# A nanobody against a heme utilization protein

The target was a heme utilization protein, possibly a single domain of it, and the binder was a nanobody.

Target sequence: MEATMIRQAAVVLAAVGSVMAAGMAQAASFDGNWSVLLTTSKGNCDKAYRFPVLVSGGRISYAGQSGATAQGGVNPSGQVSARFARGGDTLAASGRVKGDFGMGTWQSPTRECAGSWTAEKR

Starting nanobody: QVQLQESGGGLVQAGGSLRLSCAASGNTSYILRMGWYRQAPGKEREFVAGILWDGDTRYADSVKGRFTISRDNAKNTVYLQMNSLKPEDTAVYYCAVVKLSGPGSTDFDRYWGQGTQVTVSS

Predicted complex (target, then binder):
């Protein structure tokens, strides 16, 4: 009785493991070039600002011309956590990507602004 | 919760034109992006064109200058004008919509239509 139940549970776990592995493979596809649109909802920052980022190995880097730097990335489940810096200004962003689209929120304590972002993979 | 109905596909001679339509119905609140993808036999589904909530448009390189995406917000309908069609444009064309999962949500969902066949003969 118990040995049969253990074998059935092991078979089910193996099938579940296969499904989870397939889901992880999709998450690895977030690498590439992304166009990010920031929209300001609080503060006197620009209403909208668009810039490129590169995701490589799940790591986010700034790909625009302003000399900003970026830290953070996209995990295998598509969760985004990033911090951008240029000079004394900082911006923190969080959110999610699924397939070729993403969205989330951002805030900049140094500029006293906050808002939302959307992203489209190129 | 969103239903997408494509129309306007068919058979056309190379060099000809077609106009695809996709009407969204059901819960159409908080649409973030509407777009078109296509899938030829034996190939993966690929992005063709998209229009973001702010009106910004994006096109795959293979269709730039030949295809134009537009939308009618009052009708929740997106259009794809396809000019100078080539045999390699032959595919099933799918409408896709990205929308917020609910009011105040930080999550989003993608919905697909059933597709419409476009066949371009020599």
């Amino acid at each position: 009785m118990e040995a049969t139940m253990i074998r059935q549970a092991a078979v089910v776990l193996a099938a579940v493991g296969s499904v989870m592995a397939a889901g992880m493979a999709q998450a690895a596809s977030f690498d590439g070039n992304w166009s990010v649109l920031l929209t300001t909802s609080k503060g006197n920052c620009d209403k909208a600002y668009r810039f490129p980022v590169l995701v490589s190995g799940g790591r986010i880097s700034y790909a625009g011309q302003s000399g900003a730097t970026a830290q953070g990335g996209v995990n295998p489940s598509g969760q985004v956590s990033a911090r951008f810096a240029r000079g004394g200004d900082t911006l923190a962003a969080s959110g999610r990507v699924k397939g070729d689209f993403g969205m989330g929120t951002w805030q900049s304590p140094t500029r006293e602004c906050a808002g939302s972002w959307t992203a489209e993979k190129r | 919760q969103v239903q997408l109905q494509e129309s306007g596909g068919g058979l056309v001679q190379a060099g000809g034109s077609l106009r695809l339509s996709c009407a969204a119905s059901g819960n159409t609140s908080y649409i973030l992006r509407m777009g078109w993808y296509r899938q030829a036999p034996g190939k993966e589904r690929e992005f063709v064109a998209g229009i973001l909530w702010d009106g910004d448009t994006r096109y795959a390189d293979s269709v730039k200058g030949r295809f134009t995406i537009s939308r009618d917000n009052a009708k929740n309908t997106v259009y794809l004008q396809m000019n100078s069609l080539k045999p390699e444009d032959t595919a099933v064309y799918y409408c896709a919509v990205v929308k917020l999962s609910g009011p105040g949500s930080t999550d989003f969902d993608r919905y697909w239509g059933q597709g419409t066949q476009v066949t371009v003969s020599s």

The site lay mostly on β-strands, where the target's hydrophobic L37, F101 and M103 sat among the charged R50, K98 and E120. D100 and R122 contributed from loops. Residues are numbered sequentially along each chain, without an antibody numbering scheme.

All structures and outcomes here came from computation, and none was measured experimentally. Each variant was built on the best design so far, the incumbent, and compared with it.

## The CDR2 and CDR3 contacts

With W53R+R110Q, computed binding was essentially unchanged, and the starting design remained the incumbent. In CDR2, W53 had rested on the target's L37, whereas arginine found no stable partner, and binder D54 lost its salt bridge to target R50. In CDR3, glutamine gave up R110's bridge to target D100, while neighboring D109 gained one to target K98. The gain may have offset the losses.

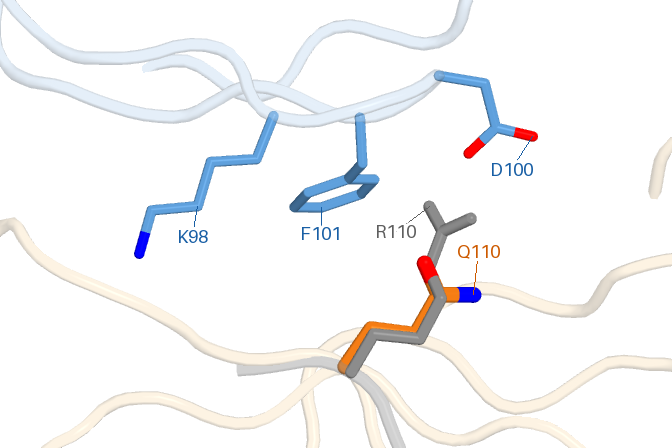
R110Q near the target's K98, D100 and F101, with the old side chain in gray, the new one in orange and target residues in blue. Only one of the repeated predictions is pictured each time, with dashes for its possible hydrogen bonds; only those that persist from model to model count as bonds in the text.

R58L made predicted affinity far lower. This CDR2 arginine had lain against the target's R122, and with leucine the nanobody could no longer be placed reliably. Two arginines can stack their flat ends despite sharing a charge, something a short, branched leucine probably could not imitate.

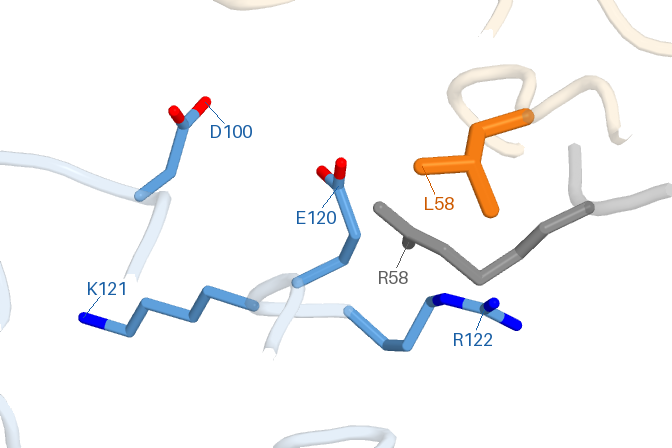
R58L with the target's D100, E120, K121 and R122.

F108Y was predicted to impair binding severely. F108, in CDR3, had nestled against the target's V97, K98, F101, G102 and M103, with a backbone hydrogen bond to K98. Adding just a hydroxyl left no trustworthy model of the complex, suggesting a snug site with little room for a polar tip.

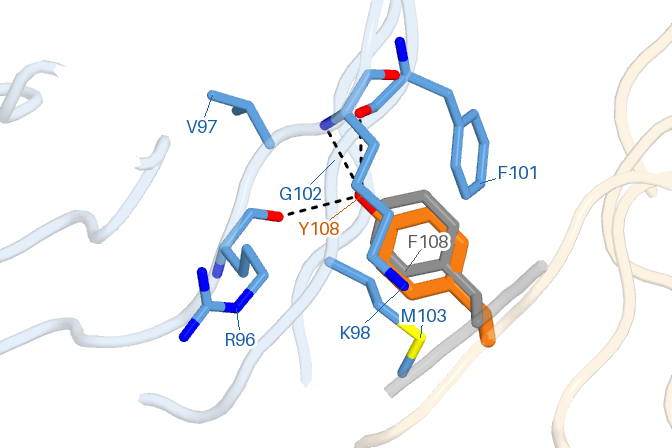
F108Y beside target residues R96, V97, K98, F101, G102 and M103.

Computed binding also went sharply down with R33P+R58L. R33, in CDR1, had formed salt bridges to the target's D100 and E120 and leaned on its F101. Proline cannot supply that charge, and the variant's position on the target was uncertain. Since R58L had done comparable damage alone, the proline's own cost could not be read.

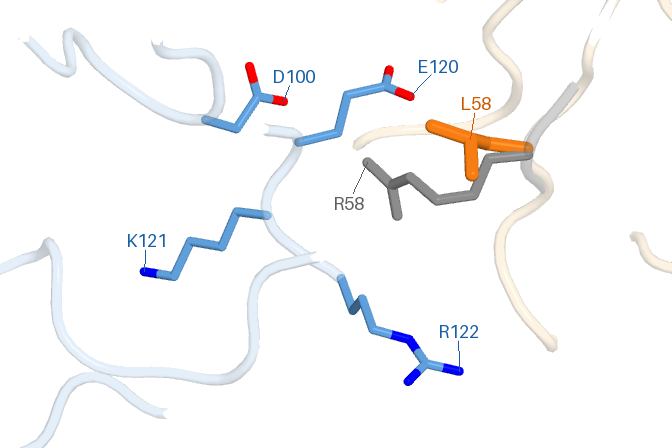
R58L near the target's D100, E120, K121 and R122, with the variant laid onto the earlier design's pose.

The modelled interaction got much weaker with L100V+F108R, both in CDR3. Binder L100 had covered the target's M103, which also touched F108, and no dependable pose survived the changes. Putting a charge into the phenylalanine's site seemed the likelier cause, though the shorter valine could have contributed.

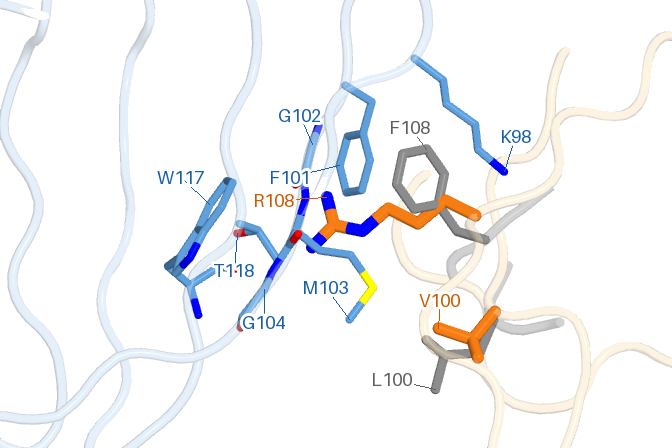
F108R and L100V near the target's K98, F101, G102 and M103, with the variant superposed on the earlier pose.

R58K was predicted to be harmful, though less so than leucine. Lysine kept the charge of the arginine that had met target R122, yet the docking was again uncertain. Positive charge alone was apparently insufficient, which pointed toward the shape of the side chain.

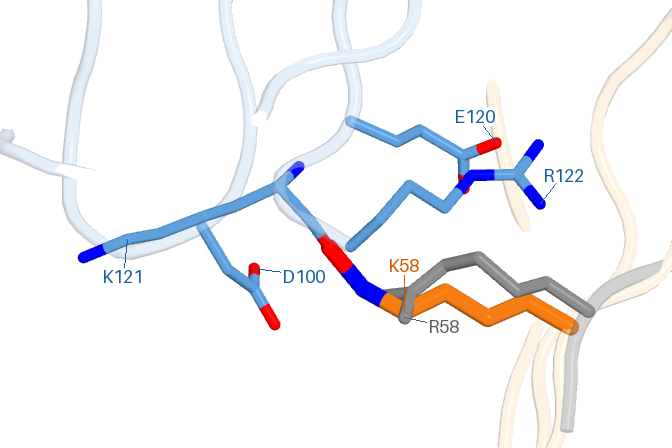
R58K alongside the target's D100, E120, K121 and R122.

For R33L+R110L, predicted affinity was much lower. Both arginines had paired with the target's D100, and R33 with its E120 as well. The leucines offered these acids no counter-charge, and no convincing arrangement emerged. R110 had been replaced before without net harm, which cast suspicion on losing R33, or both together.

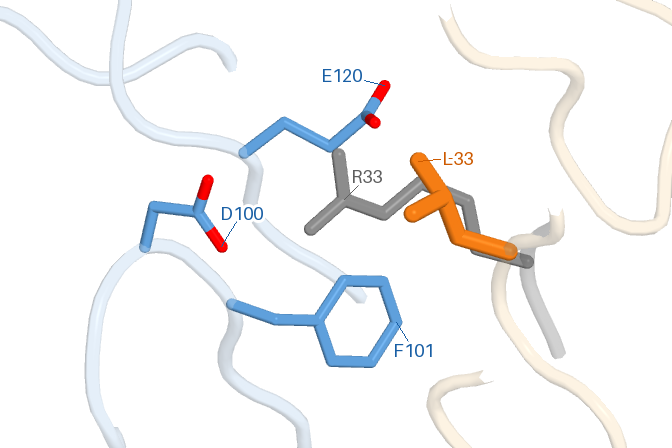
R33L by the target's D100, F101 and E120, with the variant placed on the earlier pose.

R58Y was predicted to improve binding, and became the incumbent. Tyrosine kept the contact with target R122 and also lay against E120. Binder D56 gained a salt bridge to R122, while R33 lost its bridge to E120. A neutral ring plausibly preserved arginine's flat stacking surface while removing its repulsion from R122.

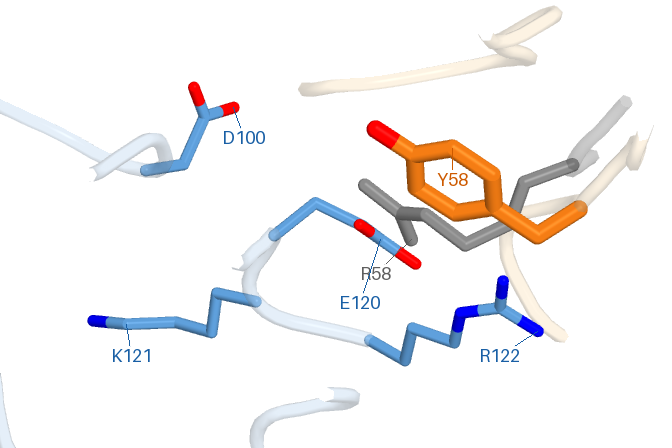
R58Y next to the target's D100, E120, K121 and R122.

## Around the target's F101 and M103

L100M was predicted to be harmless but offered no advantage, so leucine stayed. Methionine lay on the target's M103 just as leucine had, and either hydrophobic side chain seemed adequate there.

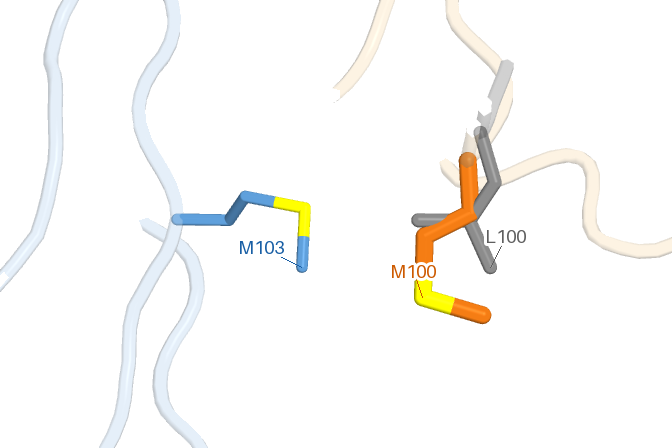
L100M and the target's M103.

Computed binding went up with S105Y+R110Q, and this CDR3 pair joined Y58 in the incumbent. Tyrosine only grazed the target's M103, as serine had. Glutamine again gave up the salt bridge to target D100, binder D109 again paired with target K98, and F108 extended its contacts to target R96. The recurrence suggested that removing R110 freed D109 to engage the target, but neither change was tested alone, so the credit could not be divided.

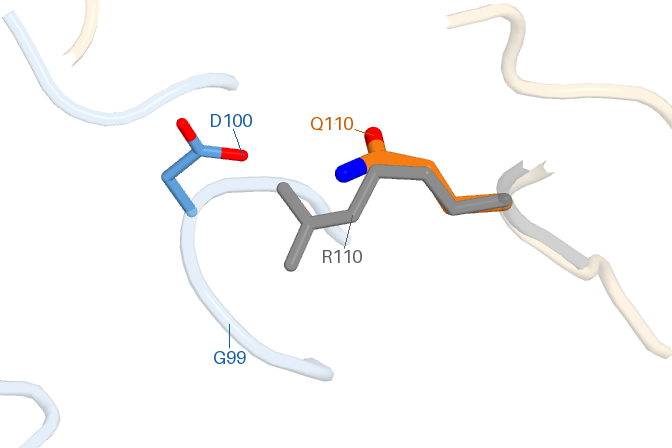
R110Q close to the target's G99 and D100.

L32Y, in CDR1, was predicted to be very harmful. Leucine had sat against the target's F101. Tyrosine kept that contact and added packing and a hydrogen bond with target T118, but binder R33 came off F101, and F108 lost touch with target R96 and V97. The larger ring probably displaced its neighbors at a cost the hydrogen bond could not repay.

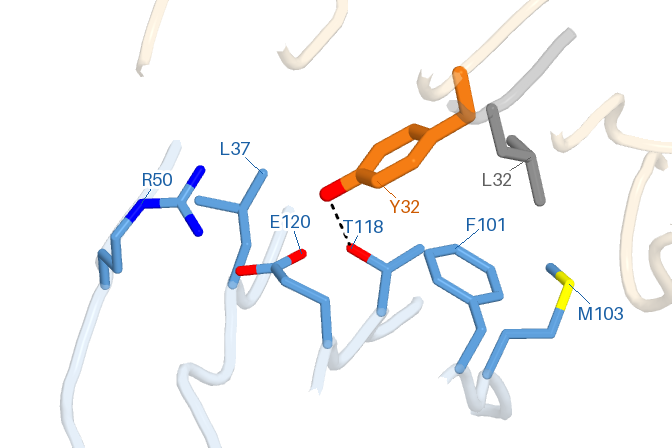
L32Y among the target's L37, R50, F101, M103, T118 and E120.

## CDR2 and the charged patch

With Y58M, the modelled interaction got weaker. Methionine still touched the target's E120 and R122, but the surroundings shifted. Binder W53 left target L37, and D54 lost its bridge to target R50. In return, R33 regained target E120, D56 moved away from that acid, and binder Y37 and L52 settled against target D100 and F101, respectively. The mixed contacts gave no clear answer, although a flexible chain may have positioned CDR2 less well than a ring.

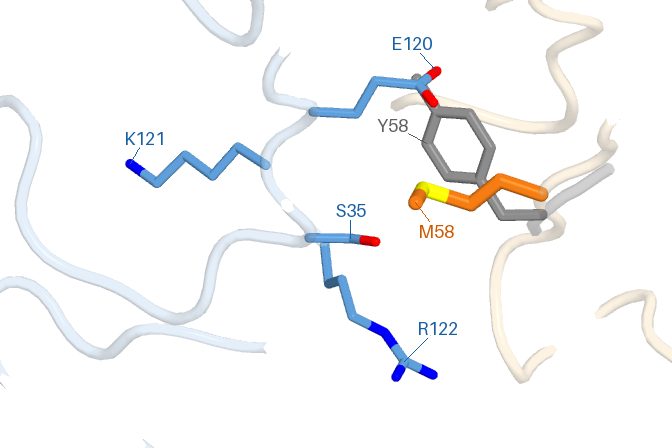
Y58M with the target's S35, E120, K121 and R122.

D56N+Y58R sent computed binding far down. Binder D56 had bridged to the target's R50 and R122, albeit close to the like-charged E120, whereas asparagine merely rested on target L37. The restored arginine paired with E120 and hydrogen-bonded to the backbone of target K121, but sat near the positive R50 and R122. Binder L52, W53 and D54 also lost contacts. Removing an acid while adding a base probably suited this arginine-rich patch poorly.

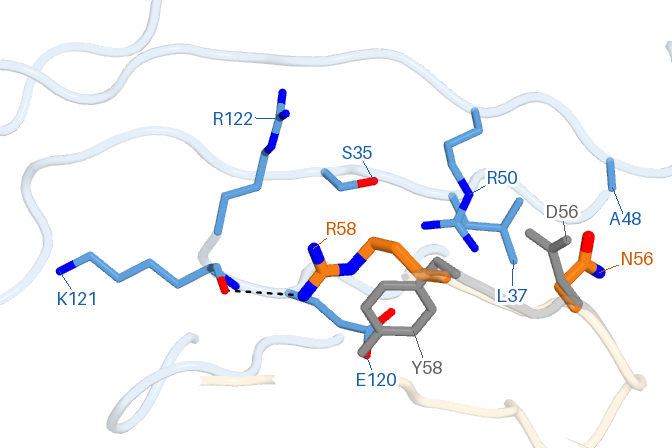
Y58R and D56N near the target's L37, R50, E120, K121 and R122, with the old binder laid onto the new pose.

Predicted affinity was higher with D54N, which was carried into the incumbent. Aspartate had touched the target's L37 and formed a salt bridge with its R50, while asparagine only brushed them. Binder D56 lost its bridge to target R122, but also its unfavorable closeness to E120. The contacts did not readily explain the gain, though one acid in this loop may have been enough for R50, with the second adding repulsion.

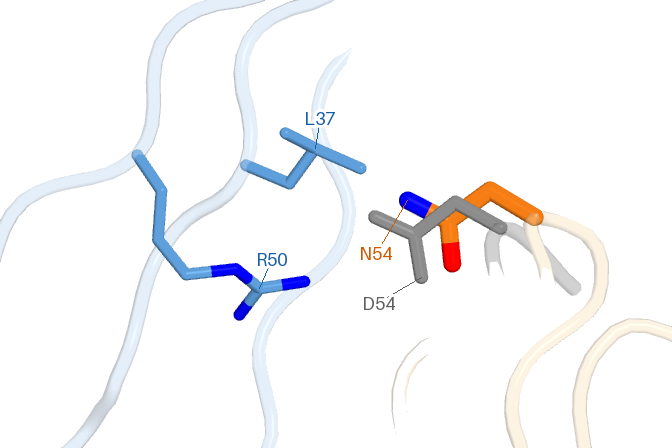
D54N facing the target's L37 and R50.

## CDR3 and the target's K98 to M103 stretch

F108L was predicted to impair binding greatly. Phenylalanine had by then spanned the target's R96, V97, K98, F101, G102 and M103, and with leucine the binding mode became uncertain. Hydrophobicity alone was evidently insufficient. Together with the tyrosine result, this suggested a site fitted closely to a plain aromatic ring.

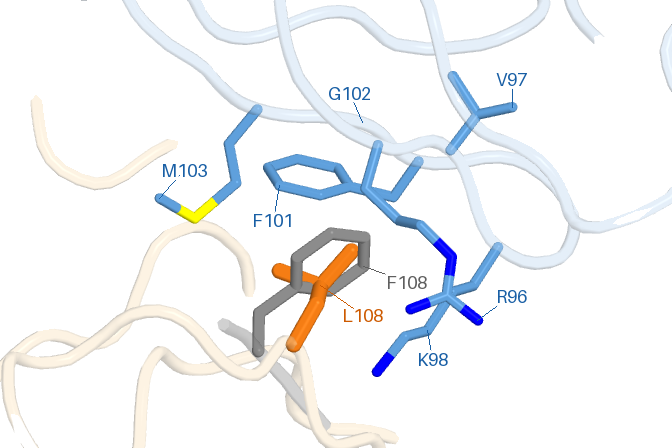
F108L against the target's R96, V97, K98, F101, G102 and M103, with the variant overlaid on the earlier pose.

The modelled interaction got far weaker with Y58F+V98Y. Phenylalanine kept tyrosine's contacts with target E120 and R122. At binder position 98, in CDR3, tyrosine stayed on target F101 as valine had and added a hydrogen bond to D100. However, F108 lost target V97, D109 lost its bridge to K98, and W53 slid from target L37 to T39, while binder L32 picked up M103. Crowding beside F101 was a plausible cause, but the missing hydroxyl at position 58 could not be excluded.

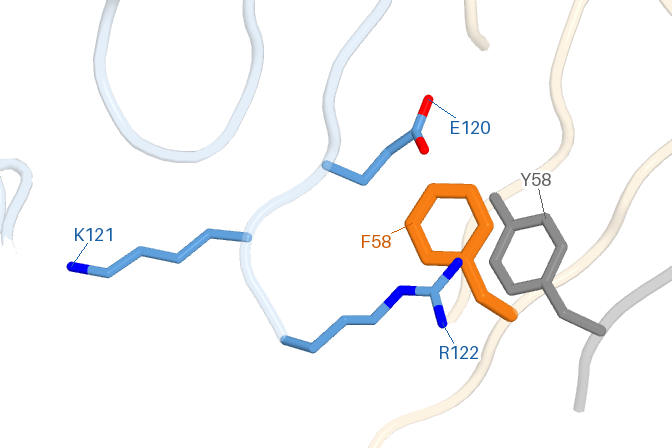
Y58F beside the target's E120, K121 and R122.

D109K lowered predicted affinity, and the incumbent stood. This CDR3 aspartate had formed a salt bridge with the target's K98, whereas lysine held no lasting contact. Reversing the charge removed an attraction and probably introduced some repulsion.

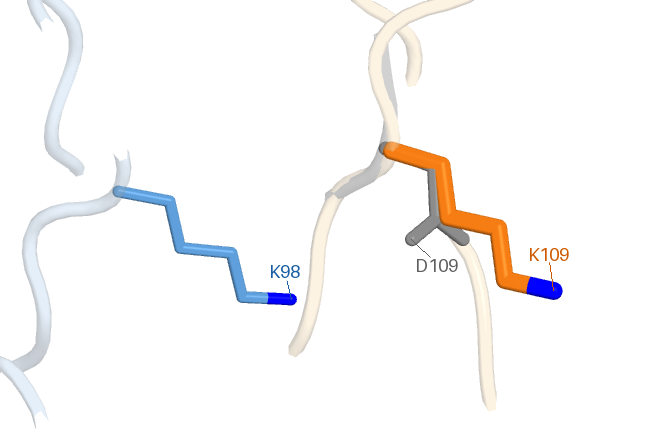
D109K and the target's K98.

## The resulting interface

The best design overall carried D54N+R58Y+S105Y+R110Q. Its predicted affinity was far higher than that of the starting nanobody, and its interface was modelled with confidence.

Final nanobody: QVQLQESGGGLVQAGGSLRLSCAASGNTSYILRMGWYRQAPGKEREFVAGILWNGDTYYADSVKGRFTISRDNAKNTVYLQMNSLKPEDTAVYYCAVVKLSGPGYTDFDQYWGQGTQVTVSS

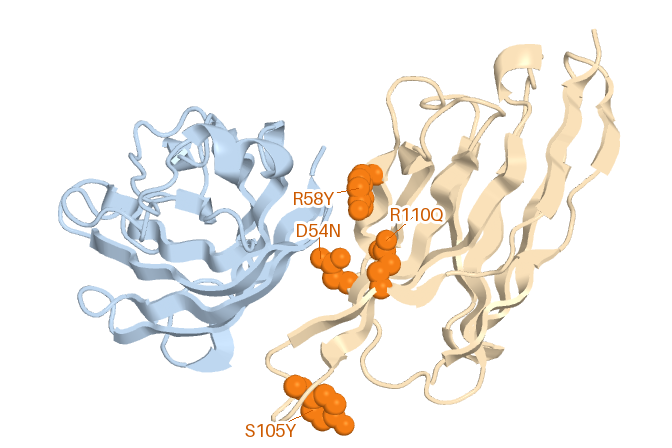
The whole final complex, with the target in pale blue, the binder in pale orange and the side chains that differ from the start as orange spheres.

The predictions favored a closely fitted hydrophobic center. Binder F108 carried the broadest contact, along the target's R96 to M103 stretch, and neither tyrosine nor leucine could replace it. Binder L32 and V98 supplied compact side chains against target F101, and leucine or methionine served at binder position 100 over M103.

Around that center, they favored complementary charges: binder D107 and D109 toward target K98, R33 toward target D100, and D56 toward R50, although only D109 was tested alone. The framework's Y37 added a hydrogen bond to target D100, while binder L52 and W53 covered target E120 and L37. Tyrosine was the preferred residue at position 58, across E120 and R122, and neutral asparagine was preferred to aspartate at 54. Y105 and Q110 were supported only as a pair.

The things to avoid, on these predictions, were extra bulk beside the target's F101, a positive charge facing its K98, aliphatic side chains or lysine at binder position 58, and the loss of both arginines that had faced target D100. A new hydrogen bond or salt bridge was a poor bargain when it came with disturbed packing nearby.